# Nanobody recognition of a DUF1566 domain-containing protein

The surface this nanobody covers on a DUF1566 domain-containing protein from Rhizobacter sp. consists mainly of a helical face and a neighbouring strand, bordered by loops. Glutamines project from the helix, while the strand presents both small and aromatic side chains. All structures and binding effects described here are computed, and none has been measured.

Target sequence: MDDWSKSFLSLRTVRGHFDGGPWTASVDRWGGERHQAMQCLAQHASSEAATAAQIAKWMGPPEQRLRCPSVECTAFSATAGNTSEVWVYHWRGAHDRLGFVMTAGRVRAASWAYVGE

Starting nanobody: QVQLQESGGGLVQAGGSLRLSCAASGRTFIIEGMGWFRQAPGKEREFVAAVYLFNGSTYYADSVKGRFTISRDNAKNTVFLQMNSLKPEDTAVYYCAGSDQIVILRDEEEFDYWGKGTQVTVSS

In silico complex, binder last:
């Protein structure tokens, strides 16, 4: 877990192609280092029913915190209830975003939203 | 859209083996996990096995553990269910299922995509 957290936090500071920088394999490649770190963190968070504090420790502050229900939440969960919150982390700009769907302060699931293609 | 197509069902003698396949097509890059459920006549559909496509982690129902093996072929977005030491009680329609969420893969509601099913019949 610690290695994936360090990898994500480091790569989060690198401007890749979708953030106006040069194409960078570690950030932009499907299955590359940033994508893998986010996948591994998401799988771990879901299996552990991680708290918001744990996610913040591993991944830093989210780009967005969505209150559900809302139109924005449906990008991450069609079944997110009234008590759900989604913490959104960008992978490749606003095109590919990872949402942690939270119920009662704990991760129930994680899902990807692919937009802007 | 994601479509799932099962194959490999049929009739087999007790103690025998059978291999089921499920091929995913369409927007397959969104699929995070795939699995198998089965429904015997007069019974509710039950979980059999699942695998995360990203890292190959697997889960099995207790009733099939040690006899069935789920595996994947990431290059073709295909999962397989190797069924060994088959018993008459394994007779059922087997359904392939897929999920586009990173979630514990055991309950029907965690799966969003379903195949039409393939019949497996184990004779005594």

Residues are numbered sequentially along each chain, without an antibody numbering scheme. All three binding loops, CDR1, CDR2 and CDR3, touch the target. Each variant is made from and compared with the current lead, the best design so far.

Variant 1. F29S replaces a CDR1 phenylalanine that rests against the target's W30 and Y114. The substitution is predicted to be harmful, and the starting design remains the current lead. The variant cannot be placed reliably on the target, probably because a small polar serine cannot reproduce the packing between aromatic rings.

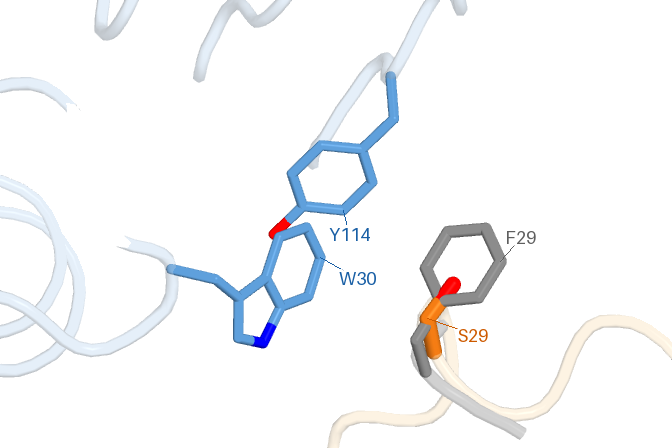
F29S beside target W30 and Y114, with the old side chain gray, the new one orange and target residues blue. In every panel, a dashed line is a polar contact in that particular model; only those that persist from model to model count as bonds in the text.

Variant 2. Y52L/N55H/I102L alters three residues around the target's Q43, which Y52 grazes and N55 hydrogen-bonds. I102 packs against target A42, Q43 and A110, and its backbone hydrogen-bonds to S46 and the backbone of A110. The modelled interaction gets weaker, so the variant is dropped. No dependable pose emerges. Disturbed hydrogen bonding or leucine's different branching could be responsible, but the effects cannot be separated.

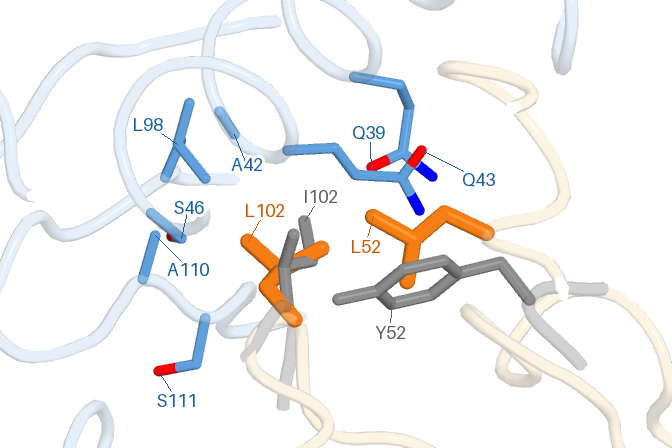
I102L and Y52L with target residues including A42, Q43, S46 and A110.

Variant 3. I30R exchanges a CDR1 isoleucine that only brushes the target's Y114. This is predicted to boost binding, and the variant becomes the current lead. R30 forms a salt bridge with target E117, while the binder's F54 shifts its packing from Q36 to Q43 on the helix. A long, positively charged side chain likely makes use of an acidic partner that isoleucine cannot engage.

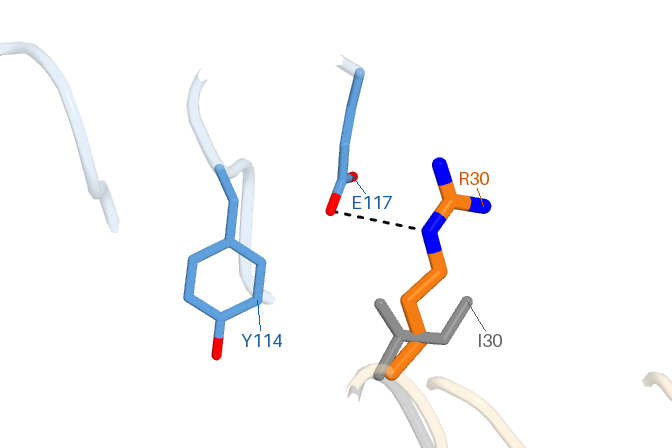
I30R beside target Y114 and E117.

Variant 4. E32Q puts an amide in place of a CDR1 carboxylate that hydrogen-bonds to the target's Q39. The substitution is predicted to stabilize the complex greatly and is carried forward. Q32 loses that bond and only skims target Q39 and W112, while the backbone of binder F54 gains a hydrogen bond to target Q36. These contacts hardly explain so large a gain. Possibly a neutral side chain of the same length is less costly to withdraw from water.

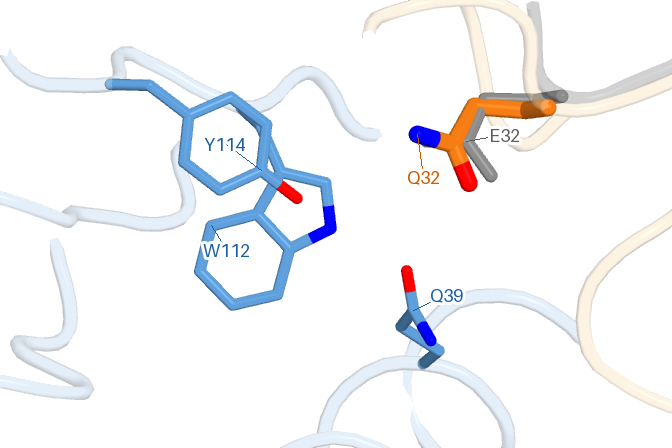
E32Q among target Q39, W112 and Y114.

Variant 5. R30Y/Y52H/S57T spans CDR1 and CDR2. In the current lead, R30 lies against target E117, forms the salt bridge and hydrogen-bonds to the backbone of W112. Y52 presses on target Q43, which S57 touches lightly. The combination is predicted to diminish binding sharply and is rejected. Its pose is uncertain. Tyrosine cannot keep the salt bridge, a plausible cost, though the CDR2 changes may contribute.

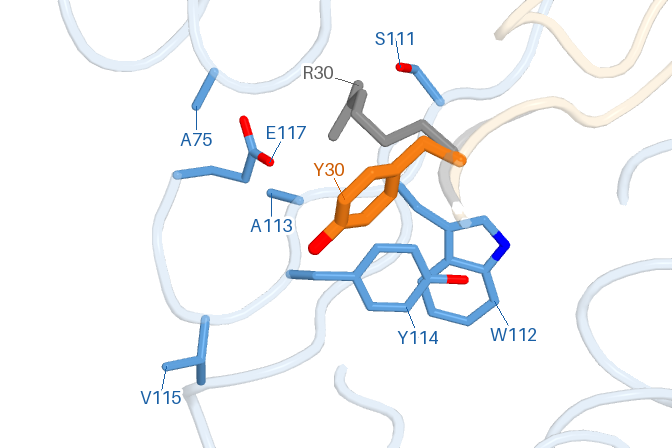
R30Y laid onto the earlier design's pose, near target W112, Y114 and E117.

Variant 6. R27N/V103L/I104Q changes an arginine in faint contact with target G116 and E117, plus two CDR3 residues: V103 sits against target A109, and I104 against S47. The set is predicted to be very harmful, leaving the current lead in place. No reliable complex is obtained. Reshaping one hydrophobic side chain and making its neighbour polar may spoil the fit of CDR3, and losing a positive charge near E117 may also matter.

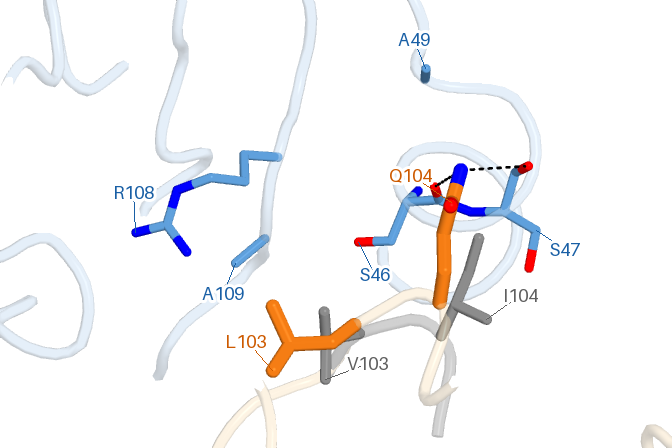
V103L and I104Q near target S46, S47, R108 and A109.

Variant 7. Q32N/S99L/Q101L shortens the glutamine that skims target Q39 and W112 and puts two leucines into CDR3. There, S99 has no lasting target contact and Q101 leans on target A109. The modelled interaction gets much weaker, and none of the three is kept. Without a trustworthy pose, the shorter reach at position 32 and the loss of polar groups in CDR3 both remain possible causes.

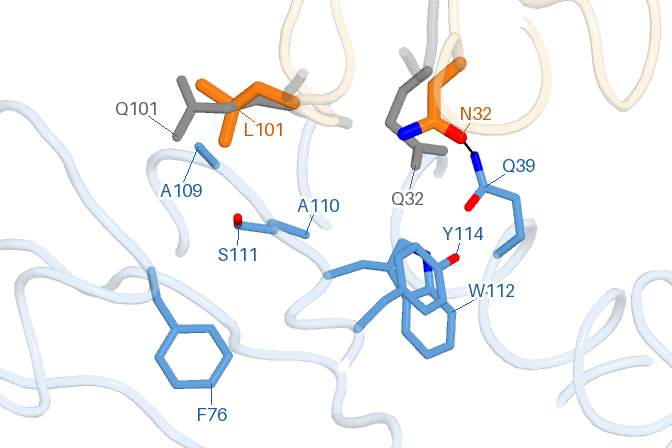
Q101L and Q32N with target residues including Q39, A109, S111 and W112.

Variant 8. Y52F/V103G/L105T removes the hydroxyl from the tyrosine on target Q43, removes the valine side chain on target A109, and replaces a leucine with no persistent target contact. Together these are predicted to destabilize the complex severely, and they are discarded. The binding geometry is unresolved. Glycine gives up packing and may loosen CDR3, although this variant does not isolate its effect.

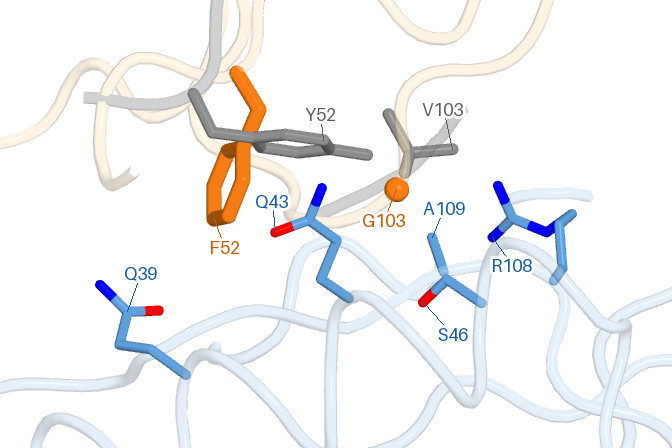
V103G and Y52F near target Q39, Q43, R108 and A109.

Variant 9. S57Y enlarges a CDR2 serine that just reaches the target's Q43. It is predicted to diminish binding, so serine stays. The tyrosine touches Q43 just as lightly, and the binder's Q101 loses its packing on target A109. The added bulk appears to bring no useful contact and may shift how the nanobody sits.

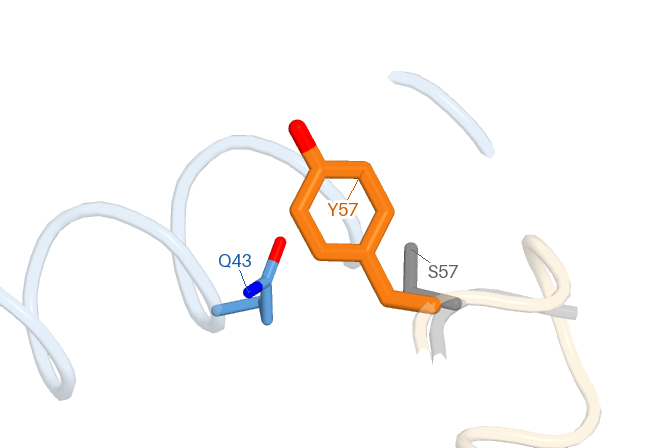
S57Y beside target Q43.

Variant 10. M34H/Y52F/L105T changes the tyrosine lying on target Q43 and two residues, M34 and L105, that do not consistently meet the target. The variant is predicted to be strongly harmful and is set aside. It has no credible placement, and the old contacts explain little. Position 34 usually points into a nanobody's core, where histidine might disturb the support for the loops. However, Y52F/L105T also occurs in variant 8 and could contribute to both results.

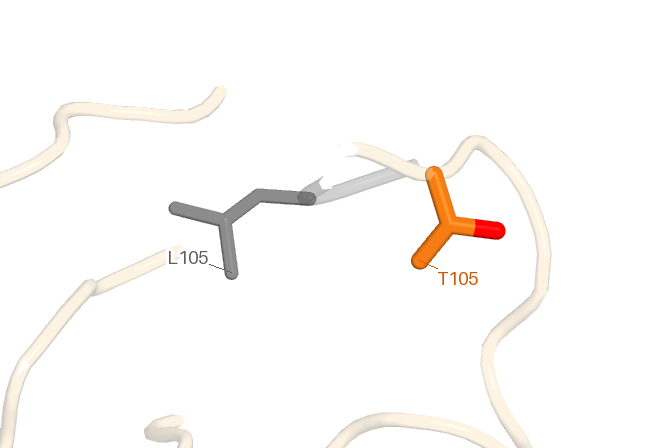
L105T laid onto the earlier design's pose, with no target residue close enough to be drawn.

Variant 11. S57G/I102S/V103I alters the serine near target Q43, the valine on target A109 and the isoleucine that bridges helix and strand. I102 now nestles against target Q39, A42, Q43 and A110, with backbone hydrogen bonds to S46 and A110. The modelled interaction gets far weaker, and the current lead stands. New contacts cannot be assigned with confidence. Loss of the isoleucine's extensive packing is a likely cause, though the other two substitutions cannot be excluded.

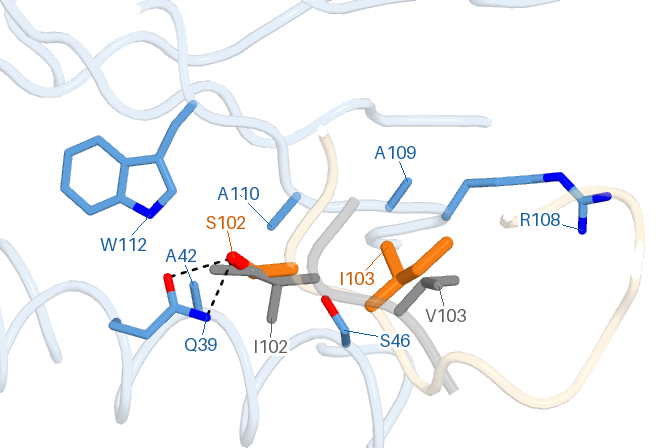
I102S and V103I among target residues including Q39, A42, A109 and A110.

Variant 12. Y59N/D100Q/F111Y replaces a tyrosine that grazes target Q43 and two CDR3 residues with no sustained target contact. The combination is predicted to be helpful and becomes the current lead. None of the new side chains steadily touches the target, so contacts do not explain the gain. An indirect effect on charge or loop shape is possible, but no single substitution can be credited.

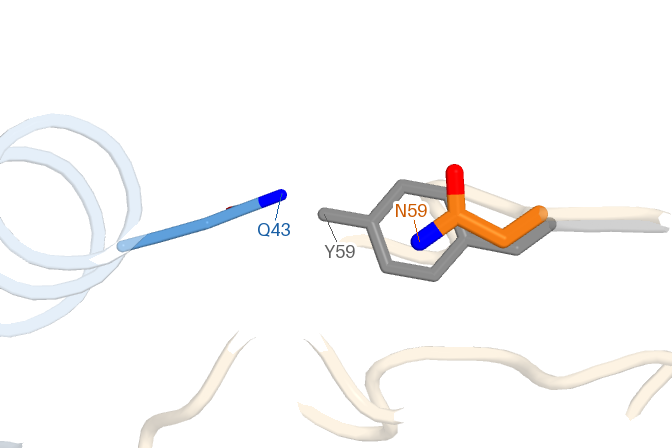
Y59N near target Q43.

Variant 13. F29W enlarges the ring that now lies against the target's W30, Y114 and E117. The substitution is predicted to be harmless but brings no clear benefit, so phenylalanine is retained. Tryptophan meets the same three residues. Taken with F29S, this suggests that the patch favors an aromatic ring and gains little from a larger one.

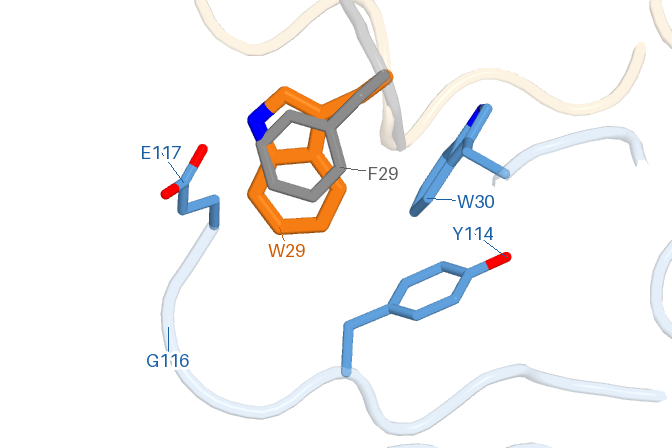
F29W beside target W30, Y114, G116 and E117.

Variant 14. Y52F/N55S/I104T trims two partners of target Q43, the packed Y52 and the hydrogen-bonded N55, along with I104, which rests on target S47. This is predicted to destabilize the complex markedly and is not adopted. F52 and S55 preserve their contacts with Q43, but T104 only brushes S46 and S47. The binder's F29 loses its packing on target W30, and F54 trades packing on target C40 and Q43 for H35. The smaller side chains may together let the interface slip.

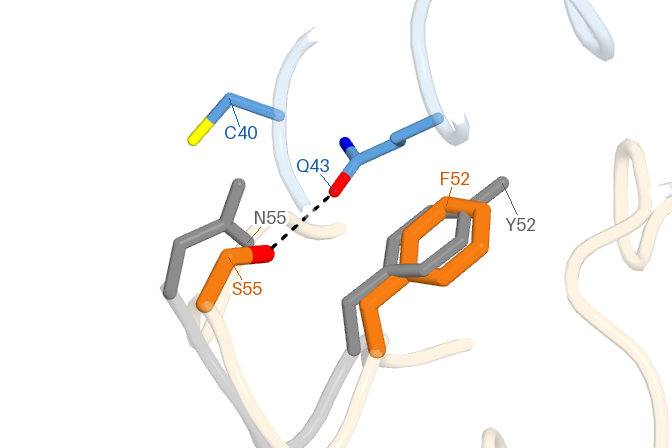
N55S and Y52F beside target C40 and Q43.

Variant 15. F29P/Q32A/F54Y changes the ring on target W30, Y114 and E117, and the glutamine lightly touching target Q39, W112 and Y114. It also adds a hydroxyl to F54, which covers target Q39, C40 and Q43 and hydrogen-bonds to Q36 through its backbone. The trio is predicted to diminish binding greatly and is dropped. No convincing pose is found. Losing the ring at position 29 may hurt as it apparently does in F29S, but proline's rigidity and the other substitutions could add to the cost.

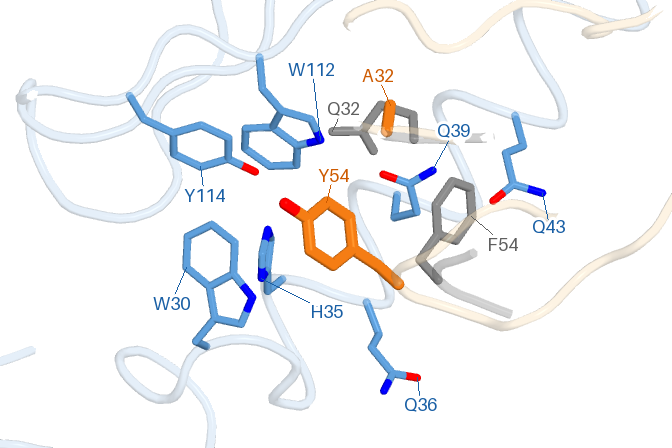
F54Y and Q32A with target residues including Q36, Q39, Q43 and W112.

The best design overall is variant 12, which carries I30R/E32Q/Y59N/D100Q/F111Y. Its interface is modelled with confidence, and its predicted interaction is much stronger than that of the starting nanobody.

Final sequence: QVQLQESGGGLVQAGGSLRLSCAASGRTFRIQGMGWFRQAPGKEREFVAAVYLFNGSTNYADSVKGRFTISRDNAKNTVFLQMNSLKPEDTAVYYCAGSQQIVILRDEEEYDYWGKGTQVTVSS

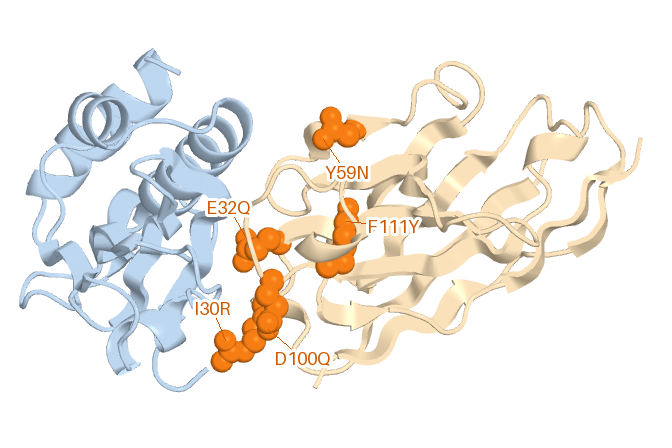
The whole final complex, with the target pale blue, the binder pale orange and side chains that differ from the start as orange spheres.

The predictions favor a binder that covers helix and strand together. In CDR3, I102 bridges the two through hydrophobic packing and backbone hydrogen bonds. Beside it, Q101 and V103 rest on target A109, Q101 hydrogen-bonds to target S111, and I104 lies on target S47. CDR2 surrounds the target's Q43 with two rings, Y52 and F54, and two small hydrogen-bonding side chains, N55 and S57. Apart from S57, these positions are varied only in combination, so their individual requirements remain inferences.

Single substitutions give firmer guidance in CDR1, where the predictions favor an aromatic ring at position 29, arginine over isoleucine at 30 and, most strongly, glutamine over glutamate at 32. The arginine's salt bridge appears in earlier leads but is not among the final model's steady contacts. The predictions argue against a small polar residue at 29, a bulky one at 57, and combinations that shrink, reshape or add polarity to the binder's branched hydrophobic residues at 102 to 104.